# Fitting a nanobody to the loops of a cupin protein

A proline sits in a loop of the target, a cupin domain-containing protein, offering its rigid, nonpolar ring to a binder. The site around it mixes valine, leucine and alanine side chains with a few charged groups.

Target sequence: MRIRVKDHVKLQADRMARIALATTERAQLDLYCVAPGQAQRPHTHGNQDKIYYVLEGQGRFTVGAETQTLEAGDATVARAGVEHGLLNEGAAPLLVLVVVTPPPPHA

Starting nanobody sequence: QVQLQESGGGLVQPGGSLRLSCAASGSIFIFHIMGWYRQAPGKQRELVAAININGETDYADSVKGRFTISRDNAKNTVYLQMNSLKPEDTAVYYCTAFDLRTYALYWGQGTQVTVSS

Folding the sequences together gives this model.
Amino acid sequence: MRIRVKDHVKLQADRMARIALATTERAQLDLYCVAPGQAQRPHTHGNQDKIYYVLEGQGRFTVGAETQTLEAGDATVARAGVEHGLLNEGAAPLLVLVVVTPPPPHA
Amino acid sequence: QVQLQESGGGLVQPGGSLRLSCAASGSIFIFHIMGWYRQAPGKQRELVAAININGETDYADSVKGRFTISRDNAKNTVYLQMNSLKPEDTAVYYCTAFDLRTYALYWGQGTQVTVSS
Repeated sequence: MRIRVKDHVKLQADRMARIALATTERAQLDLYCVAPGQAQRPHTHGNQDKIYYVLEGQGRFTVGAETQTLEAGDATVARAGVEHGLLNEGAAPLLVLVVVTPPPPHA
Repeated sequence: QVQLQESGGGLVQPGGSLRLSCAASGSIFIFHIMGWYRQAPGKQRELVAAININGETDYADSVKGRFTISRDNAKNTVYLQMNSLKPEDTAVYYCTAFDLRTYALYWGQGTQVTVSS
């Protein structure tokens, strides 16, 4: 099975777009499309790891006590219980591939 | 080189209407996503409406029901019909076009919309 990420890219107002690309019993693969100025506010999940991989653009990622700018080709991991978020301060969309394990409820 | 040119801004009374237009030149490609951002004095730039090549739209809650985005793919042009305008709609409005081939987002120079008594 092939997933062409470009076929799923969309931008939406108010909140960044989060698109579920695939879900298994053990993980969900998402695409985040973060328009300039959009964010995922810092939050935690007690039982879920989240892996971010930047496909295009750049963003400011907070994971625990660290805040870093990630660009295309960079990854970071927020383990269960670790506060995490991201912000697109740039003038271009930030596209992020995201794996969550286990999948969110009702995925 | 891609250029985006906005037109149709101006001064309008509360409850009035304006229609913004934005033509893309310098490209033979139809952009997959076009949109309108706005920036009010002292505020961050915000996306208020987006439309894809298939005509699917998305709106900020603050403009939903009052603004309508549309596009003419043959002319590489996007429109924003703004009805029931409020003073809080006062901003510079920027046209955008997103090129999925290069992941470039192009920005117009902006057009001023002022809603005032």

Every structure and binding effect here is computed, so each is a plausible estimate and none is a measurement. Numbering runs sequentially along each chain, and residues belong to the nanobody unless marked as the target's. Each variant is made from the template, meaning the best design so far.

That proline is target Pro93, and it initially meets Phe98 and Leu105 of CDR3, the nanobody's third binding loop. Ile33 in CDR1 and Asp58 in CDR2 lie along the target loop from Val9 to Asp14, while framework residues Tyr37 and Trp107 rest against target Pro36.

## The CDR loops across the site

Problem: Keep, cut or indifferent: what is your call on isoleucine 53 to proline, phenylalanine 98 to tryptophan and tyrosine 103 to serine?

Solution: Cut; predicted binding worsens. Trp98 reaches beyond target Pro93 to target Val9, Leu11 and Leu95. Ser103 trades the tyrosine's packing against target Lys6, Glu56 and Leu95 for a hydrogen bond to that glutamate. Position 53 makes no lasting contact either way. Proline might strain CDR2, but the contacts do not explain the loss.

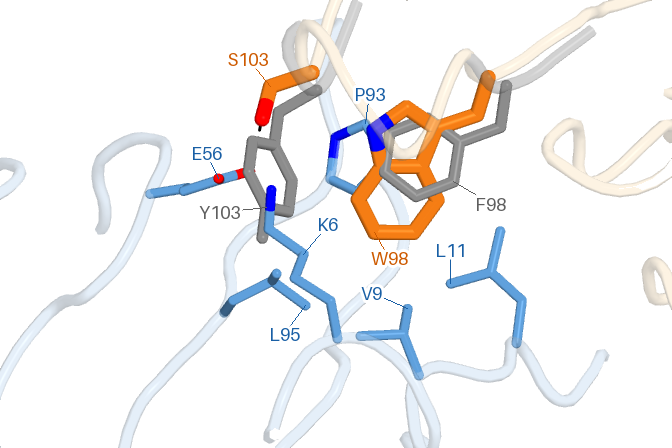
Phenylalanine 98 to tryptophan and tyrosine 103 to serine, with old side chains gray, new ones orange and target residues, including Glu56 and Pro93, blue. Here and below, any dashes link polar atoms that lie close in one sampled model; some don't hold up in repeat predictions, and the text doesn't count them.

Problem: Determine whether predicted binding rises after isoleucine 33 to leucine, phenylalanine 98 to leucine and leucine 105 to isoleucine.

Solution: No, it falls. Leu33 keeps target Leu11 but loses target Val9 and Lys10, and Ile105 keeps target Ala92 but loses target Pro36 and Pro93. Leu98 still meets target Pro93. All these side chains remain nonpolar, which suggests that shape matters here too.

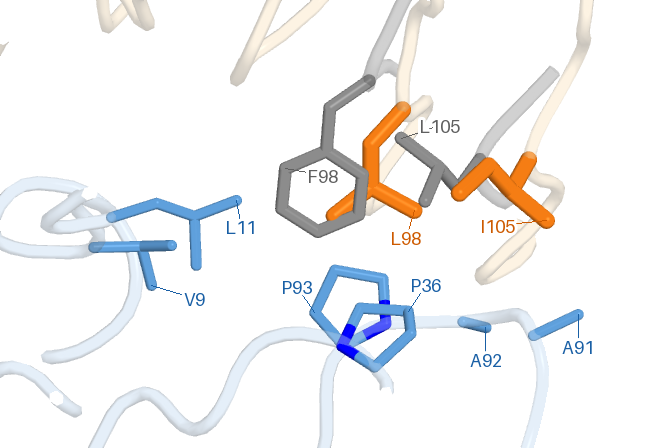
Leucine 105 to isoleucine and phenylalanine 98 to leucine, beside target Pro36, Ala92 and Pro93.

Problem: Would changing aspartate 58 to leucine, tyrosine 59 to isoleucine and tyrosine 103 to arginine make the nanobody bind less well than the template?

Solution: Yes, it is predicted to bind far less well, and no reliable docking emerges. Asp58 normally lies against target Gln12 and hydrogen-bonds to the backbone of target Ala13. Leucine's side chain cannot make that bond, a plausible cause, though the other mutations may contribute.

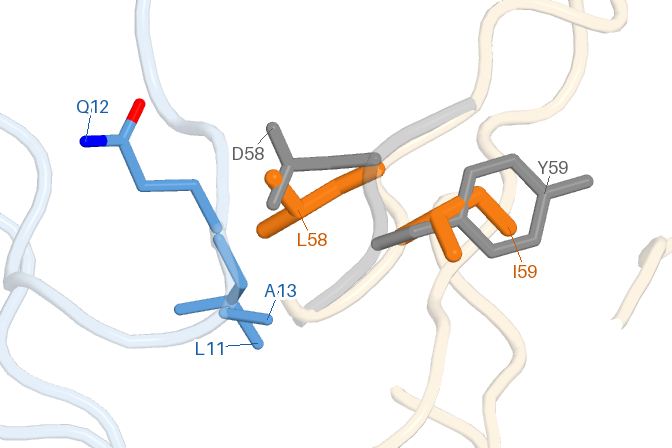
Aspartate 58 to leucine and tyrosine 59 to isoleucine, overlaid on the template's pose near target Leu11, Gln12 and Ala13.

Problem: Do threonine 102 to lysine, tyrosine 103 to serine and leucine 105 to phenylalanine tighten or loosen the modelled complex?

Solution: They tighten the modelled complex, and this variant becomes the template. Phe105 covers target Ala92 and Pro93, giving up target Pro36; aromatic rings often sit well on proline. Ser103 hydrogen-bonds to target Glu56, and Leu100 gains a backbone hydrogen bond with target Lys6. Lys102 has no steady partner. The gain belongs to the combination.

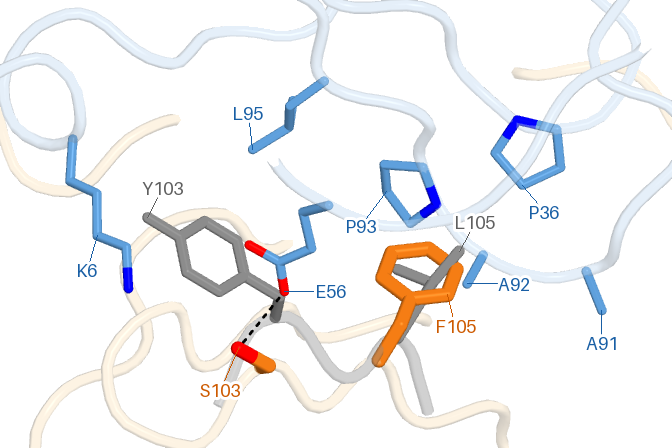
Leucine 105 to phenylalanine and tyrosine 103 to serine, with target Lys6, Glu56, Ala92 and Pro93.

## Backbone bonds and the target's prolines

Problem: Briefly, what do aspartate 58 to arginine and serine 103 to threonine do to predicted binding?

Solution: They impair it severely, leaving the nanobody's placement uncertain. Threonine retains a hydroxyl like the one bonded to target Glu56. Arginine is the likelier culprit, since it replaces a short hydrogen-bond acceptor beside target Ala13 with a long, positive donor.

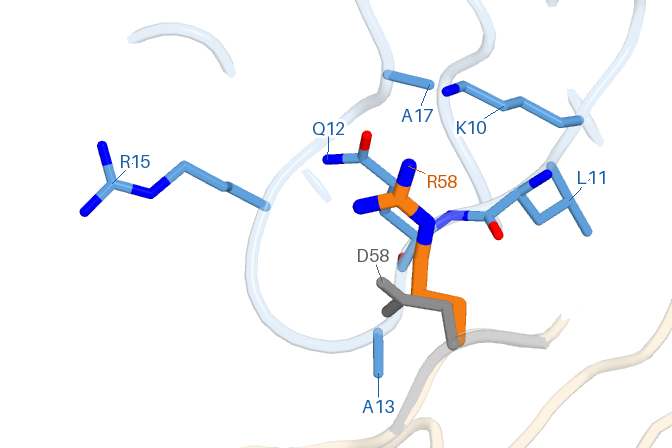
Aspartate 58 to arginine, overlaid on the template's pose near target Gln12, Ala13 and Arg15.

Problem: Which direction does predicted binding move with isoleucine 33 to threonine, tyrosine 59 to phenylalanine and phenylalanine 105 to histidine?

Solution: Sharply downward. Thr33 loses target Val9 and Lys10, and the bond between Leu100 and target Lys6 disappears. Position 59 still only grazes the target. His105 adds contact with target Pro36 and a bond to the backbone of target Ala91, apparently too little to compensate.

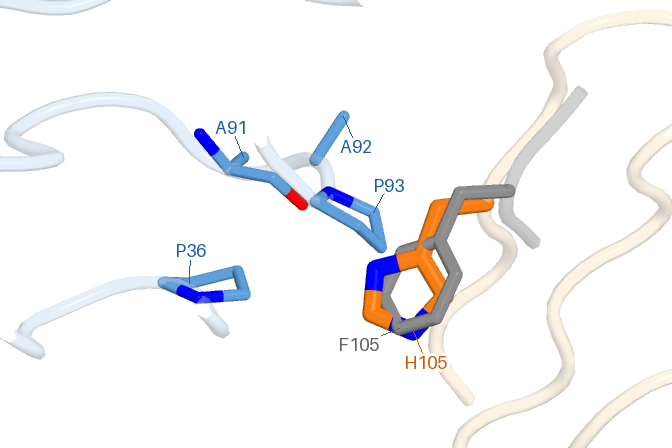
Phenylalanine 105 to histidine, among target Pro36, Ala91, Ala92 and Pro93.

Problem: Make a call on leucine 100 to glutamine, serine 103 to glycine and phenylalanine 105 to tyrosine: keep, cut or indifferent?

Solution: Cut; predicted binding is far worse, and the nanobody docks differently. Gln100 loses the leucine's hold on target Lys6 and Val9, and Gly103 loses the bond to target Glu56. Tyr105 leaves target Ala92 and Pro93 to touch target Gly37 and bond to the backbone of target Pro36. With so much moving, no single cause stands out.

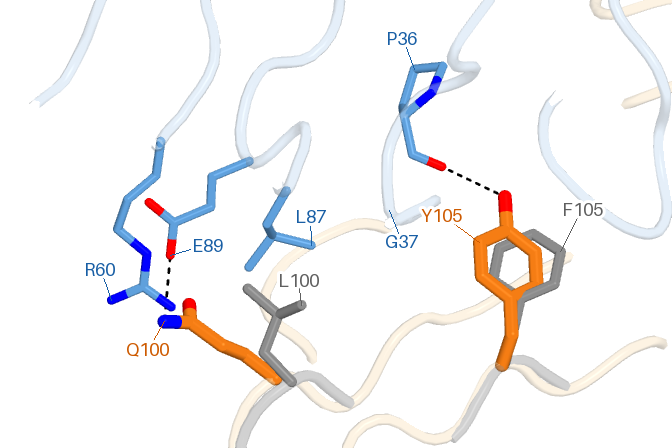
Phenylalanine 105 to tyrosine and leucine 100 to glutamine, with the template laid onto the variant's pose and target Pro36, Gly37 and Arg60 drawn.

Problem: Determine whether predicted binding rises after alanine 50 to leucine and aspartate 58 to leucine.

Solution: No, it falls steeply, with no dependable arrangement of the complex. Ala50 in CDR2 only brushes target Leu11, and a leucine might crowd it. Leu58 again lacks the carboxylate suited to the backbone of target Ala13, strengthening the suspicion that Asp58 is an anchor.

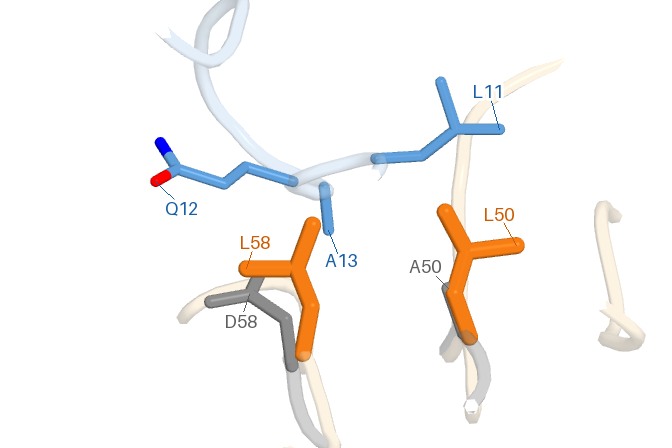
Aspartate 58 to leucine and alanine 50 to leucine, overlaid on the template's pose beside target Leu11, Gln12 and Ala13.

## CDR3 around target Glu56

Problem: Would a variant with phenylalanine 98 to tyrosine, serine 103 to arginine and phenylalanine 105 to leucine bind less well than the template?

Solution: Yes, less well in the prediction, despite a new salt bridge from Arg103 to target Glu56. Leu105 keeps the phenylalanine's partners, but Tyr98 loses target Leu95. Leu100 loses target Val9 and its bond with target Lys6, and Trp107 its bond with target Ala91. These losses seem to outweigh the charge pair.

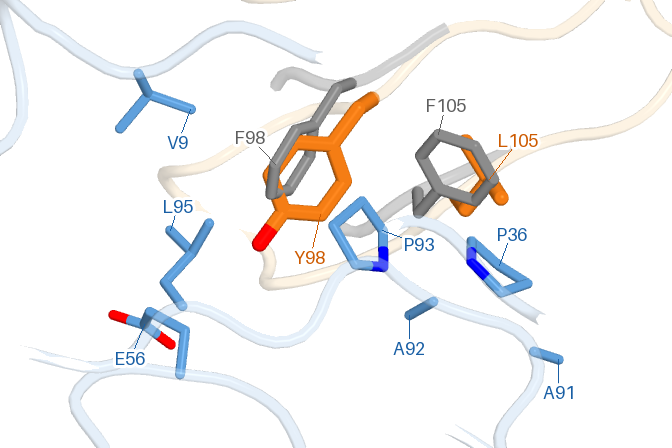
Phenylalanine 105 to leucine and phenylalanine 98 to tyrosine, with target Ala92, Pro93 and Leu95.

Problem: In the computed structure, do isoleucine 33 to proline, alanine 50 to threonine and leucine 100 to phenylalanine tighten or loosen the complex?

Solution: They loosen the computed complex. Thr50 gains a bond to the backbone of target Leu11, and Phe100 reaches target Glu56 and Leu95. However, Phe100 gives up target Val9 and the backbone bond with target Lys6, while Pro33 retains only target Leu11. Leucine and threonine at position 33 show the same retreat, suggesting that isoleucine fits this loop better.

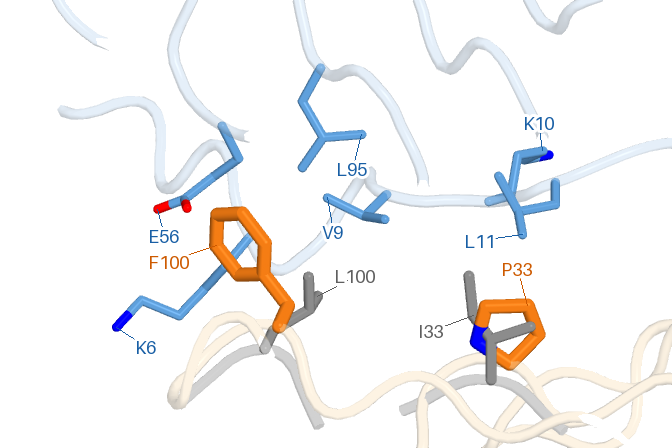
Leucine 100 to phenylalanine and isoleucine 33 to proline, with target Lys6, Val9, Leu11 and Glu56.

Problem: Briefly, how do serine 103 to glycine and phenylalanine 105 to glutamate affect predicted binding?

Solution: They improve it, and both enter the template. Gly103 hardly reaches target Glu56, but Glu105 lies along target Ala91, Ala92 and Pro93, presumably using its hydrocarbon stem. In CDR2, Asn52 takes over target Lys10 from Ile33 and bonds to the backbone of target Leu11. The benefit may come from this wider resettling, since the local contacts do not clearly explain it.

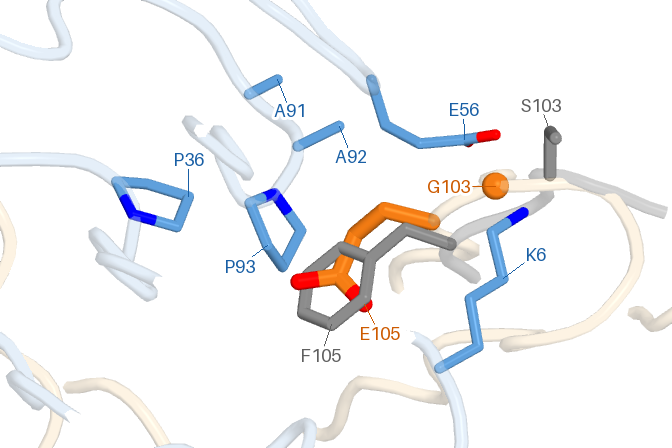
Phenylalanine 105 to glutamate and serine 103 to glycine, with target Glu56, Ala91, Ala92 and Pro93.

## CDR2 and the patch around target Pro93

Problem: Which way does predicted binding move with asparagine 52 to threonine, lysine 102 to threonine and glycine 103 to serine?

Solution: Far downward, and the nanobody shifts on the target. Ser103 regains its bond to target Glu56, but Thr52 loses the asparagine's contacts with target Lys10 and Leu11, perhaps for lack of reach. Framework Arg45 also lets go of target Gly90 and Ala91. Position 102 has little contact to lose.

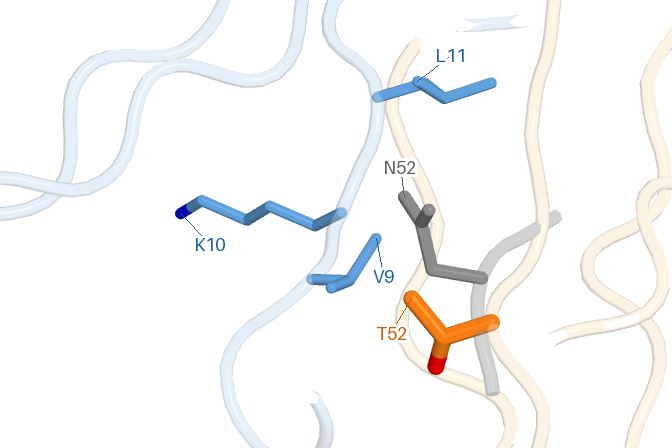
Asparagine 52 to threonine, beside target Val9, Lys10 and Leu11.

Problem: Keep, cut or indifferent: asparagine 52 to threonine, phenylalanine 98 to leucine and arginine 101 to leucine?

Solution: Cut; predicted binding worsens greatly, and the docking is too uncertain to read. The variant removes both the amide beside target Leu11 and the ring against target Pro93 and Leu95, and either could matter. Arg101 only skims target Lys6 in the template.

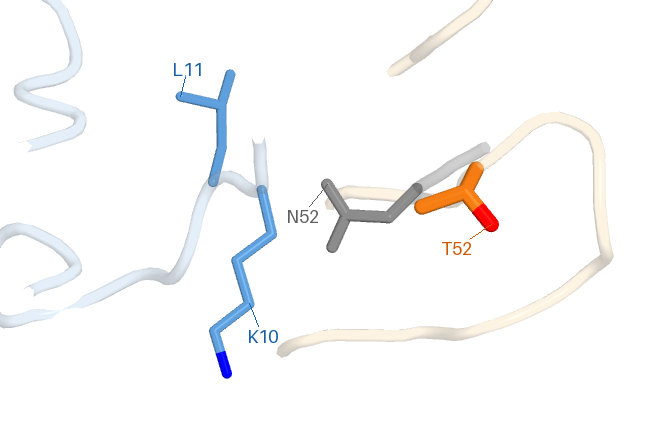
Asparagine 52 to threonine, overlaid on the template's pose near target Lys10 and Leu11.

Problem: Determine whether predicted binding rises after phenylalanine 98 to leucine and arginine 101 to serine.

Solution: No, it falls a long way, even with Asn52 retained. Leu98 holds target Pro93 but misses target Leu95. Ile33 and Leu47 gain packing, while Asn52 and Arg45 lose their bonds to the target backbone. Leucine probably underfills the patch, although an indirect role for Arg101 remains possible.

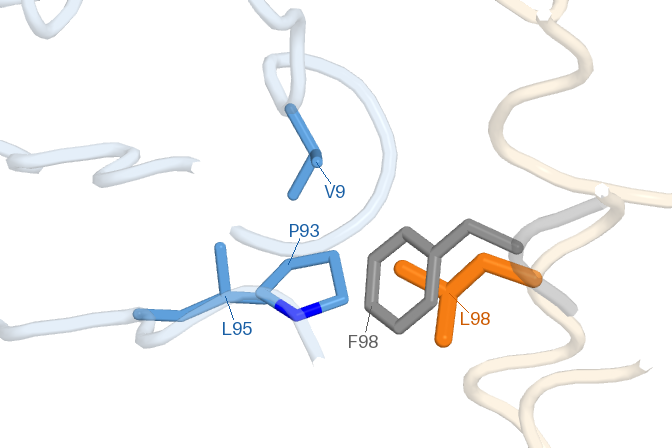
Phenylalanine 98 to leucine, with target Val9, Pro93 and Leu95.

Problem: Would aspartate 58 to alanine with arginine 101 to phenylalanine bind less well than the template?

Solution: Yes, it is expected to bind far less well, and no trustworthy placement appears. Alanine adds no bulk, so crowding cannot explain every loss involving position 58. The missing bond to target Ala13 fits alanine, leucine and arginine alike, though none is tested alone.

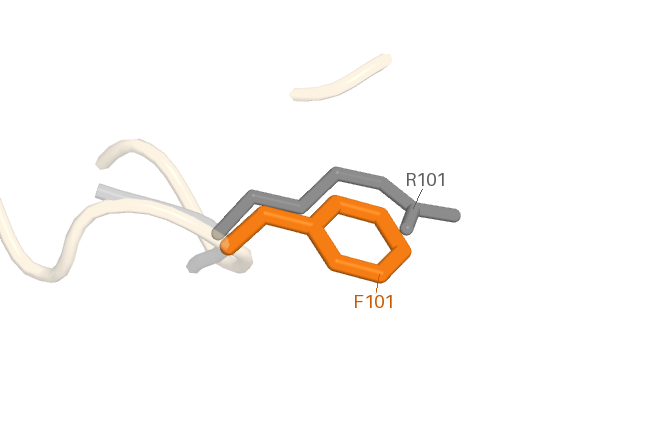
Arginine 101 to phenylalanine, overlaid on the template's pose, with no target residue near enough to draw.

Problem: Do tyrosine 59 to methionine, phenylalanine 98 to alanine and glycine 103 to threonine tighten or loosen the modelled complex?

Solution: They loosen it drastically in the model, leaving its geometry unresolved. Tyr59 and Gly103 make only glancing contacts in the template, so the likeliest cause is stripping the Phe98 ring from target Pro93 and Leu95.

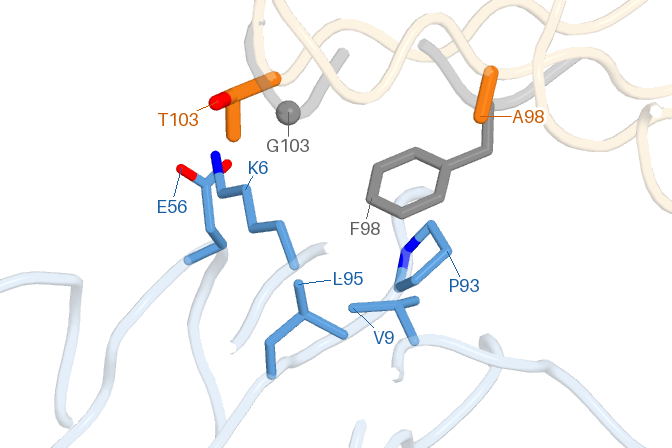
Phenylalanine 98 to alanine and glycine 103 to threonine, overlaid on the template's pose with target Glu56, Pro93 and Leu95.

Problem: Briefly, what do phenylalanine 98 to tryptophan, glycine 103 to serine and glutamate 105 to phenylalanine do to predicted binding?

Solution: They improve it, and the variant becomes the template. The broader Trp98 ring spans target Val9, Leu11, Pro93 and Leu95. Ser103 hydrogen-bonds to target Lys6 and Glu56, and Phe105 covers target Ala92 and Pro93. Ile33 regains target Val9 and Lys10, and Tyr37 bonds to the backbone of target Pro36, while Arg45 and Asn52 give up contacts. Trp98 and Ser103 also occur in the first variant, so its loss may reflect Pro53 or the absence of Lys102 and Phe105.

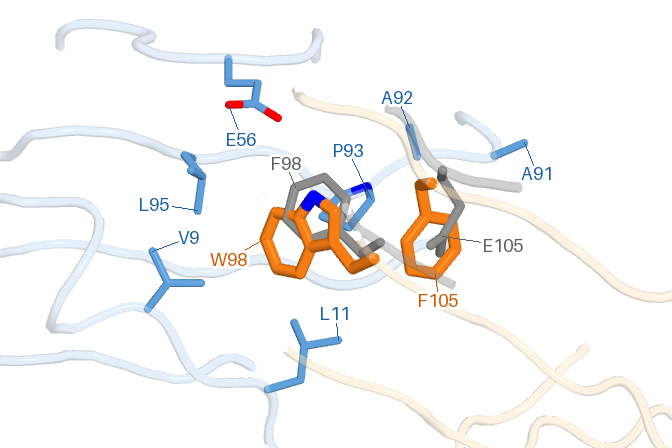
Phenylalanine 98 to tryptophan and glutamate 105 to phenylalanine, with target Val9, Leu11, Ala92, Pro93 and Leu95.

## The whole interface

This last variant is the best overall, with a confidently modelled interface and far better predicted binding than the starting nanobody. It differs from the start by Trp98, Lys102, Ser103 and Phe105.

Final sequence: QVQLQESGGGLVQPGGSLRLSCAASGSIFIFHIMGWYRQAPGKQRELVAAININGETDYADSVKGRFTISRDNAKNTVYLQMNSLKPEDTAVYYCTAWDLRKSAFYWGQGTQVTVSS

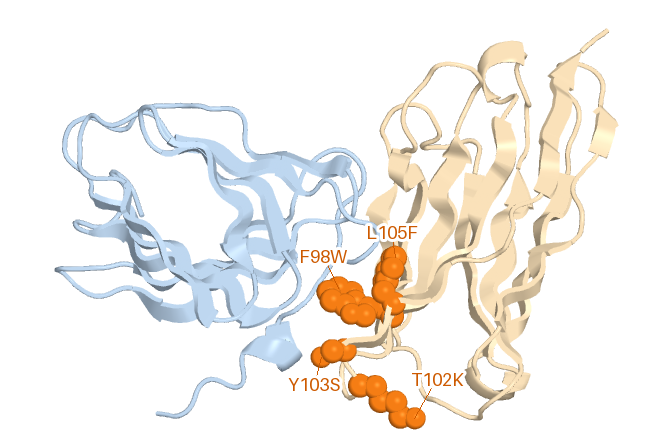
The final complex, with the target pale blue, the nanobody pale orange and side chains that differ from the start as orange spheres.

The predictions favor a large aromatic side chain at position 98, over the nonpolar patch around target Pro93, supported by Ile33 and Leu100 against target Val9. They favor keeping Asp58 at the backbone of target Ala13, and probably Asn52. Tyr37 and Trp107 contribute packing and backbone bonds, though neither is varied.

Near target Glu56, the improved designs carry a small residue at 103, serine or glycine. Position 105 needs to lie along target Ala92 and Pro93, as phenylalanine does in the best design and glutamate can too.

The predictions disfavor shrinking position 98, replacing Asp58 or Ile33, and trading established packing for an isolated hydrogen bond or salt bridge. Because every variant combines mutations, each preference is an inference that depends on the neighbouring residues.